Designing a minibinder for an SMI1/KNR4 family protein

How can a small protein cover a surface that mixes greasy side chains with charged and polar ones, without burying a charge or stranding a hydrogen-bonding group? That is the problem posed by this site on an SMI1/KNR4 family protein from the Burkholderia cepacia complex. Every structure and binding verdict here comes from computation, not experiment.

Target sequence: MTNFIETIESSKNISSNVDPISMEKTSFDNGFSLPSSYKKFINTLGFGRVLGILMIYVPIENHAFSLFSQGERVRGFLRQAVEEEYMEYEPDGSEEAVMNFYPFGESENGEYFCWSLAEMESRPELVEYKIYCVGARMSCVRYAASNLDELLARLCSQDVKQILGPGYSPLNPTFEPFHV

Starting binder, 73 residues: MLTEEEKKQLLQLLESEELDFEEIEVTDDFVEKLADFLEENGMGDKDFFPSPEKLSKYVTKEMLKDFAEKEMQ

Predicted starting complex, target first:
Amino acid sequence: MTNFIETIESSKNISSNVDPISMEKTSFDNGFSLPSSYKKFINTLGFGRVLGILMIYVPIENHAFSLFSQGERVRGFLRQAVEEEYMEYEPDGSEEAVMNFYPFGESENGEYFCWSLAEMESRPELVEYKIYCVGARMSCVRYAASNLDELLARLCSQDVKQILGPGYSPLNPTFEPFHV
Amino acid sequence: MLTEEEKKQLLQLLESEELDFEEIEVTDDFVEKLADFLEENGMGDKDFFPSPEKLSKYVTKEMLKDFAEKEMQ
């Protein structure tokens, strides 16, 4: 499968809306680093609707889709679902796993995509976390990918059924830029 | 420019602990003006804020303070 970013780069003007100082902030407040695939995505494509349904949060503190504010807000939803015992963990989740999730995106259908901060892979110049999908209304936790590039590729293939559910068909590899 | 009623709504939102644009019953004009402000200042795309419900989900107190500085001159 062709790399999603390479496909989009050939067809679009790409605006980096990331402030260089914000990109110099390469870690969460807790010291975890922003993943390499996420940084590449933001620097290449920026802010927009991905695959027709996906919003990937941006590393801008004062923004409606801020990774830092929306990530914390959705973490709060996840913690509440765990504490109030209405989270469904099958097939790939657990209470312990979800408590280490950091949400970085959401679908217009109510799914959340989260980095598992406990499952970091690190090499020189490469930091990645495994990605999980939390189903709408906290209905499931499904392993999705090892990095953002893989996630986007899998959502455009028959693997989408394993990530979002059997009612999905492969998504179209599109990027619709928004103002930032 | 906000109307006097819209300025009152903005002050009520700024004084509350929770931002609930539905409970305060902000007008359609208020929604549009705030959404335009957010887009003009790189804080979001206005097409995501067609309603008070969406504003309640995504807008922060800091964004409202920035909006107020512009509108409450």

Each variant is made from, and compared with, the template, meaning the best design so far. Target residues are always labelled as such; all others belong to the binder.

1. Problem: E39, in helix 2, lies against target H179 and hydrogen-bonds to it. Indicate whether E39→A raises, lowers or preserves predicted binding. Solution: It lowers it, and the template stays. No reliable pose emerges. Alanine cannot make the side-chain hydrogen bond, which this template may depend on.

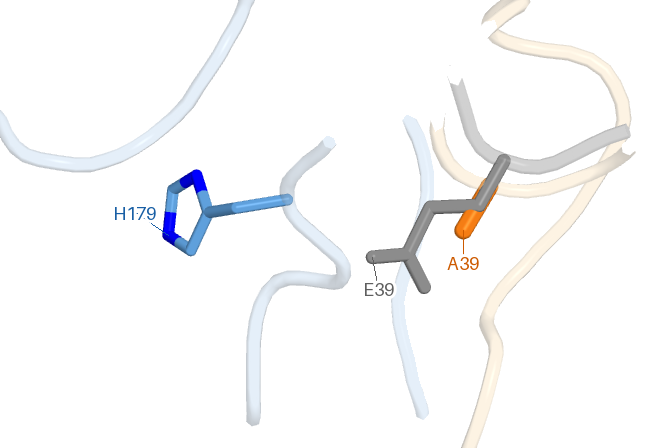
E39→A beside target H179, with the old side chain gray, the new one orange and target residues blue. Dashes in these pictures mark polar contacts in a single prediction; the text goes by what most predictions agree on, which may be fewer bonds.

2. Problem: Loop residue T60 only grazes target N62. Give a verdict on T60→I: is predicted binding tighter, looser or the same? Solution: Looser, with no dependable pose, so T60 stays. So faint a contact explains little, though a hydroxyl may suit the neighbouring amide better than a hydrocarbon does.

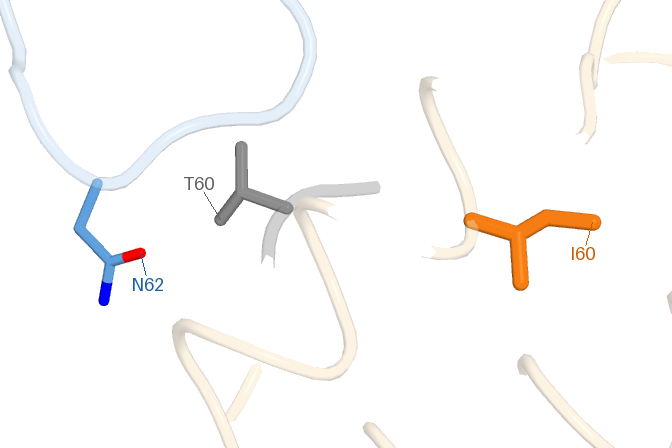
T60→I overlaid on the template's pose, with target N62.

3. Problem: In one loop, G42 brushes target N62, H63 and V180, G44 brushes target H63 and H179, and F48 rests on target M55, F65 and F178. Say what G42→I + G44→R + F48→Y does to the modelled interaction. Solution: It loosens it, and the variant is dropped. Its placement is uncertain. Replacing the glycines may crowd or stiffen the loop, but no single mutation can be blamed.

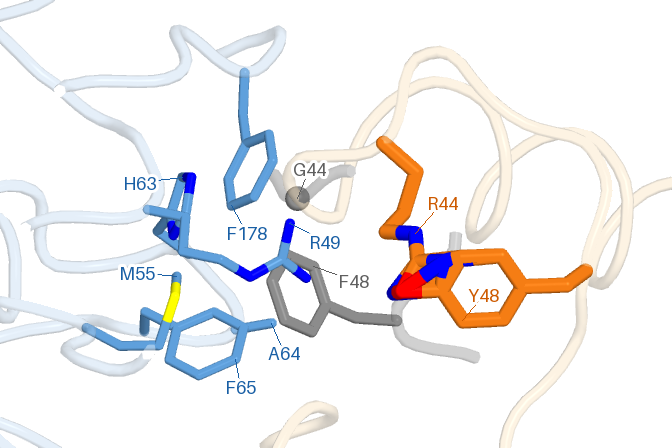
F48→Y and G44→R overlaid on the template's pose, with target R49, M55, H63, A64, F65 and F178.

4. Problem: G42 skims the target, and loop residue F49 leans on target A64. Is G42→N + F49→N predicted to bind better than, worse than or the same as the template? Solution: Worse, with no trustworthy pose; neither mutation is kept. Losing glycine's flexibility or the ring's nonpolar contact could account for it.

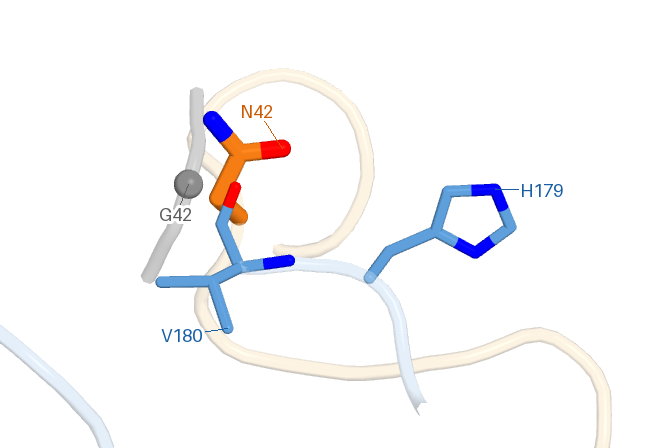
G42→N overlaid on the template's pose, with target H179 and V180.

5. Problem: F49 meets target A64, while E62, in helix 4, has no lasting target contact. Does F49→L + E62→Y weaken the predicted interaction? Solution: Yes, and the template stands. The binder finds no settled position. Leucine may be a poor substitute for the flat ring, although the tyrosine could equally be responsible.

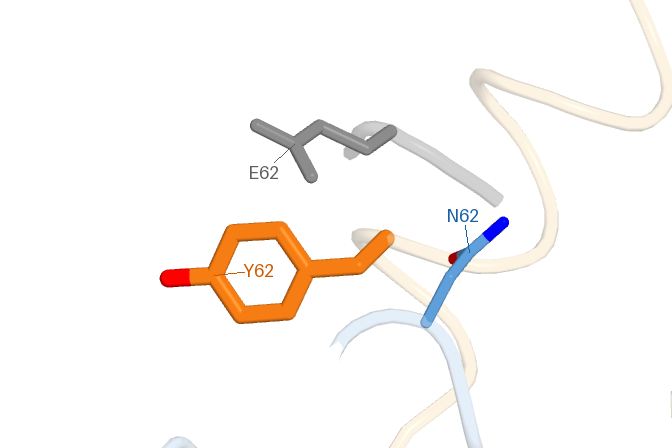
E62→Y overlaid on the template's pose, with target N62.

6. Problem: F48 sits on target M55, F65 and F178, and M63, in helix 4, touches target N62 and H63. Say whether F48→Y + M63→L raises predicted binding. Solution: It does, greatly, and this becomes the template. The pose shifts. Y48 keeps target M55 and F65 but leaves target F178. L63 contacts target N62, H63 and A64, adding a backbone hydrogen bond to target N62. D45 gains a salt bridge to target R49. M43 trades target N62 and a backbone hydrogen bond for packing against target H63 and A64, while E39 stops packing against target H179. The binder appears better seated, but the credit belongs to the pair.

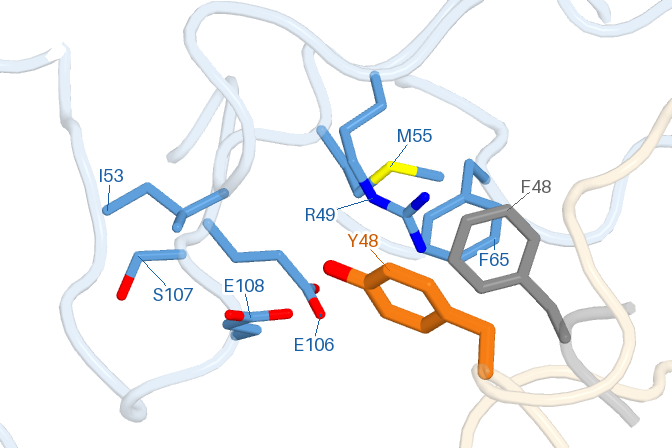
F48→Y among target R49, I53, M55, F65, E106, S107 and E108.

7. Problem: Loop residue M43 lies against target H63 and A64. Y58, in helix 3, contacts target A64, F65, Q70 and E106, hydrogen-bonding to the last. Indicate whether M43→L + Y58→R raises, lowers or preserves predicted binding. Solution: It lowers it sharply, leaving no credible pose, and is discarded. Arginine could in principle pair with the glutamate but probably cannot replace the ring's packing. The leucine's share is unknown.

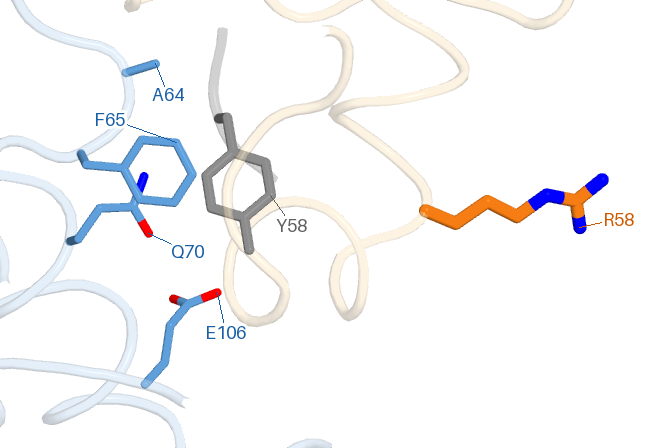
Y58→R overlaid on the template's pose, with target A64, F65, Q70 and E106.

8. Problem: Y48 covers target M55 and F65, and L63 nestles against target N62, H63 and A64. Give a verdict on Y48→R + L63→F: is predicted binding tighter, looser or the same? Solution: Much looser, so the template stays. Docking is unresolved. A charge on a greasy patch and extra bulk at position 63 are both plausible causes.

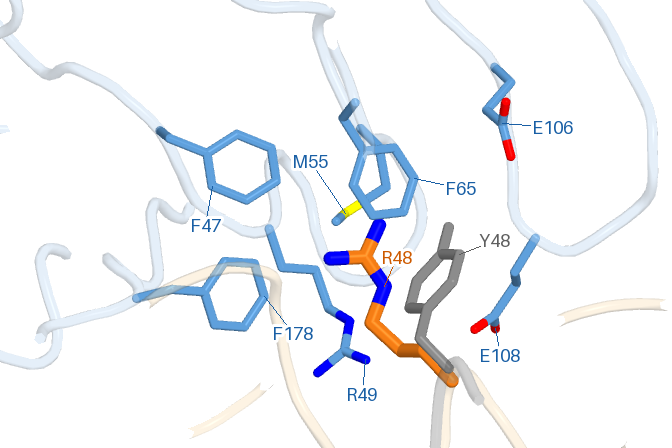
Y48→R overlaid on the template's pose, with target F47, R49, M55, F65, E106, E108 and F178.

9. Problem: G42 now lightly touches target F47, H63, F178, H179 and V180. Say what G42→R does to the modelled interaction. Solution: It loosens it severely, and glycine stays. No convincing pose remains. This lone mutation suggests that the position has little room for a side chain, or needs a backbone shape that favors glycine.

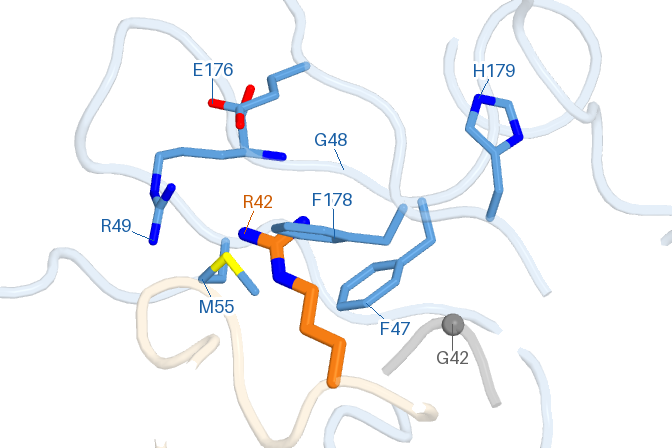
G42→R overlaid on the template's pose, with target F47, G48, R49, M55, E176, F178 and H179.

10. Problem: Y58 spans target A64, F65, Q70 and E106. Is Y58→L predicted to bind better than, worse than or the same as the template? Solution: Far worse, with no reliable placement; tyrosine is retained. Leucine has neither the ring nor the hydroxyl that bonds to target E106, so greasiness alone seems insufficient.

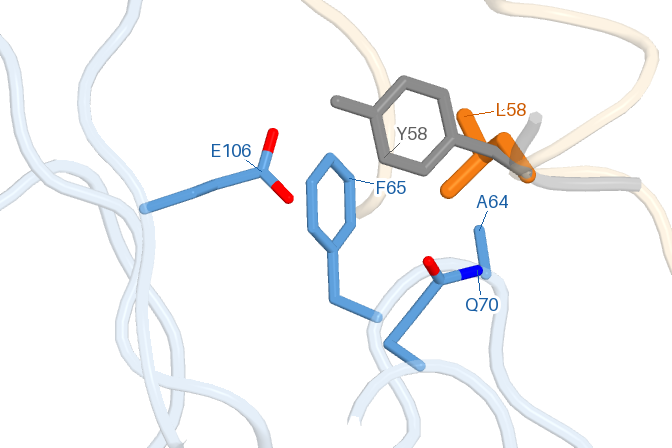
Y58→L overlaid on the template's pose, with target A64, F65, Q70 and E106.

11. Problem: G42 grazes the target, while D47, in the same loop, makes no persistent contact. Does G42→M + D47→E weaken the predicted interaction? Solution: Yes, greatly, and both are dropped. The pose is undetermined. The result fits a need for glycine at 42, though D47→E may contribute.

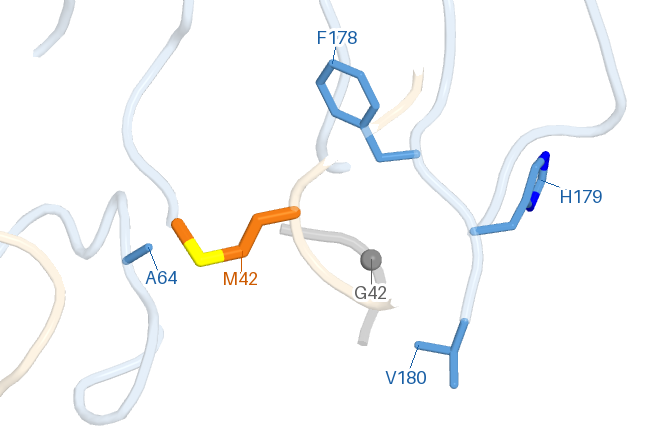
G42→M overlaid on the template's pose, with target A64, F178, H179 and V180.

12. Problem: Loop residue D45 pairs with target R49 but lies near the like charge of target E176. Y48 covers target M55 and F65, and Y58 bonds to target E106. Say whether D45→S + Y48→D + Y58→D raises predicted binding. Solution: It doesn't; it lowers it steeply, and the template stands. No dependable complex emerges. Serine cannot form the salt bridge, and the aspartates replace packing rings with charge, so several causes are possible.

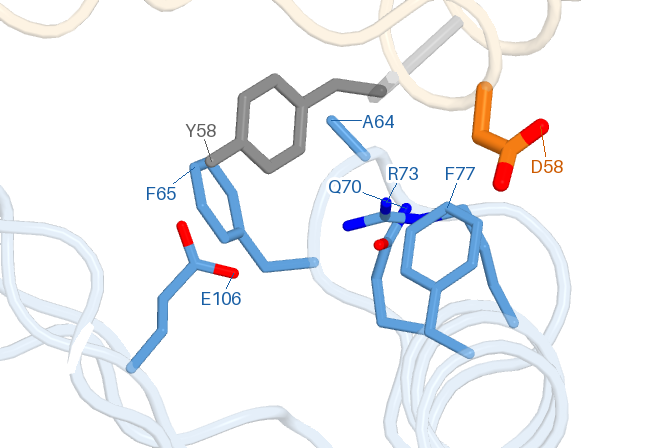
Y58→D overlaid on the template's pose, with target A64, F65, Q70, R73, F77 and E106.

13. Problem: Loop residue E25 has no regular target contact, Y48 meets target M55 and F65, and L63 meets target N62, H63 and A64. Indicate whether E25→G + Y48→F + L63→M raises, lowers or preserves predicted binding. Solution: It lowers it greatly and is set aside. G25 stays clear of the target, F48 keeps the same partners, and M63 loses target N62. The pose shifts, restoring some starting contacts but breaking the salt bridge from D45 to target R49. This is the starting binder plus E25→G, so undoing variant 6 probably explains the loss.

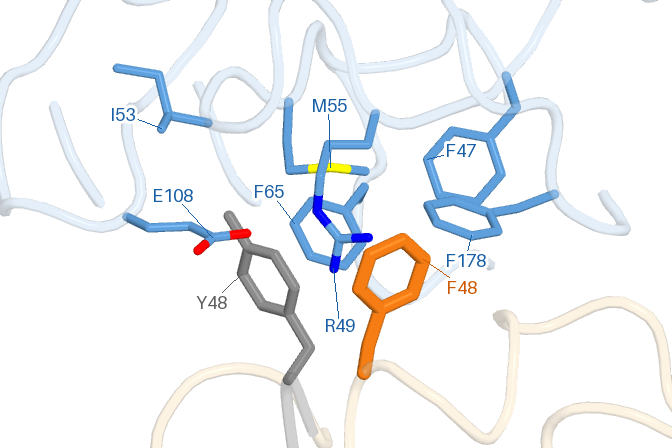
Y48→F among target F47, R49, I53, M55, F65, E108 and F178.

14. Problem: Y48 rests on target M55 and F65. Give a verdict on Y48→L: is predicted binding tighter, looser or the same? Solution: Tighter, making this the template. L48 keeps both partners and adds target F47 and F178, while K57 gains a salt bridge to target E106. A compact, branched hydrocarbon seems to fit this nonpolar patch better than tyrosine does.

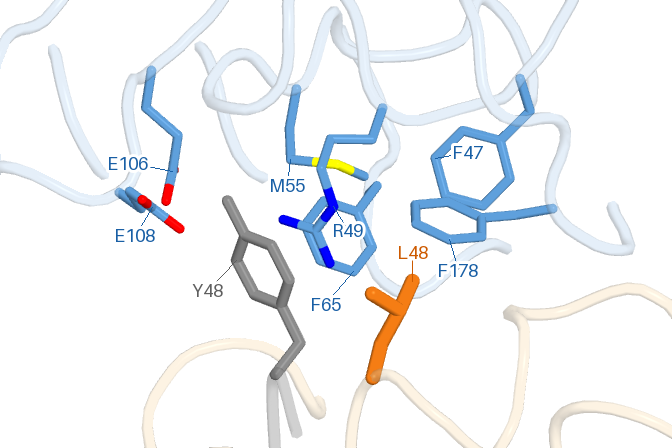
Y48→L among target F47, R49, M55, F65, E106, E108 and F178.

15. Problem: E39 touches target H179. M43 contacts target N62 and shares a backbone hydrogen bond with target A64. K57, in helix 3, pairs with target E106 and makes a backbone hydrogen bond to target R73. Say what E39→A + M43→Q + K57→Q does to the modelled interaction. Solution: It tightens it, and all three are carried forward. A39 has no stable contact. Q43 lies against target H63 and hydrogen-bonds to the backbone of target A64. Q57 leans on target R73 and makes a backbone hydrogen bond to target Q70. G42 and T60 gain hydrogen bonds to target H63 and N62 respectively, while L63 loses its packing against both and D66 loses its bond to target N62. The new polar contacts may outweigh the losses, but no mutation is isolated. E39→A hurt in variant 1, so its cost appears to depend on context.

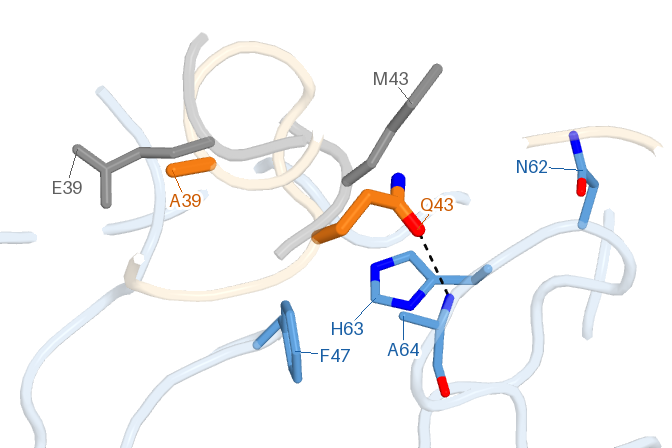
M43→Q and E39→A, with the old binder overlaid on the new pose, beside target F47, N62, H63 and A64.

16. Problem: G44 brushes target F47 and F178, F49 lies on target A64 and F65, and Y58 still bonds to target E106. Is G44→T + F49→Y + Y58→F predicted to bind better than, worse than or the same as the template? Solution: Far worse, without a believable pose; none is kept. Losing the hydroxyl at 58 is a plausible cause, but so is crowding at 44 or 49.

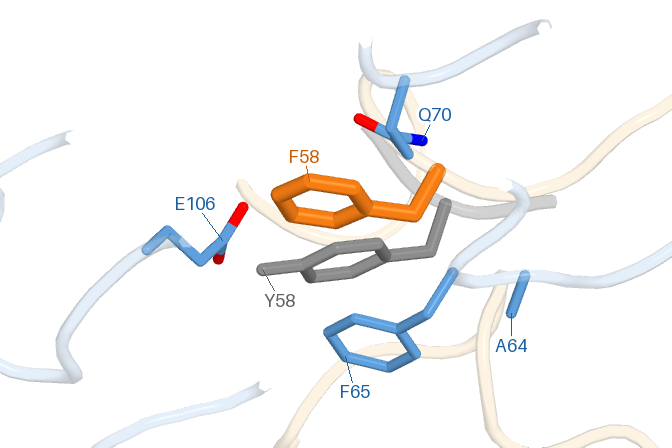
Y58→F overlaid on the template's pose, with target A64, F65, Q70 and E106.

The best design is variant 15, which carries E39→A + M43→Q + F48→L + K57→Q + M63→L. It is predicted to bind far better than the starting binder, with a confidently modelled interface.

Final binder: MLTEEEKKQLLQLLESEELDFEEIEVTDDFVEKLADFLAENGQGDKDLFPSPEKLSQYVTKELLKDFAEKEMQ

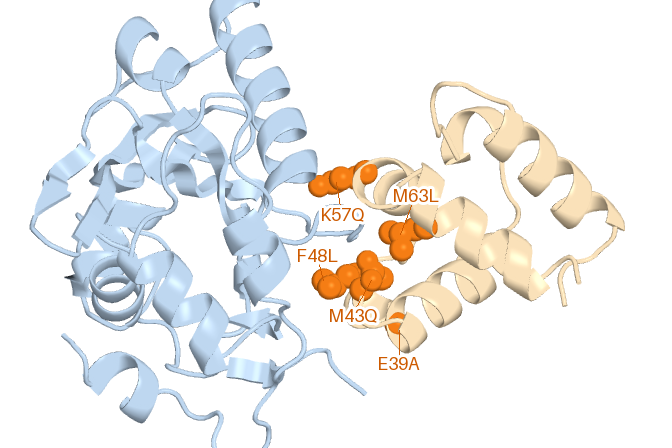
The whole final complex, with the target pale blue, the binder pale orange and side chains that differ from the start as orange spheres.

The predictions favor a nonpolar centre ringed by polar contacts. Leucine is preferred to tyrosine at 48, against target M55, F65 and F178, while F49 covers target A64 and F65. Position 58 favors tyrosine, whose ring packs while its hydroxyl bonds to target E106. L63 meets target A64, although its benefit is seen only in combination. Around these, D45 and D47 form salt bridges to target R49, G42, Q43 and T60 hydrogen-bond to the target loop from N62 to A64, and Q57 meets target Q70 and R73.

The predictions argue against replacing G42 or Y58, or putting isoleucine at 60. On weaker evidence from combined mutations, they also disfavor charge at 48, extra bulk at 44 or 63, and replacing F49.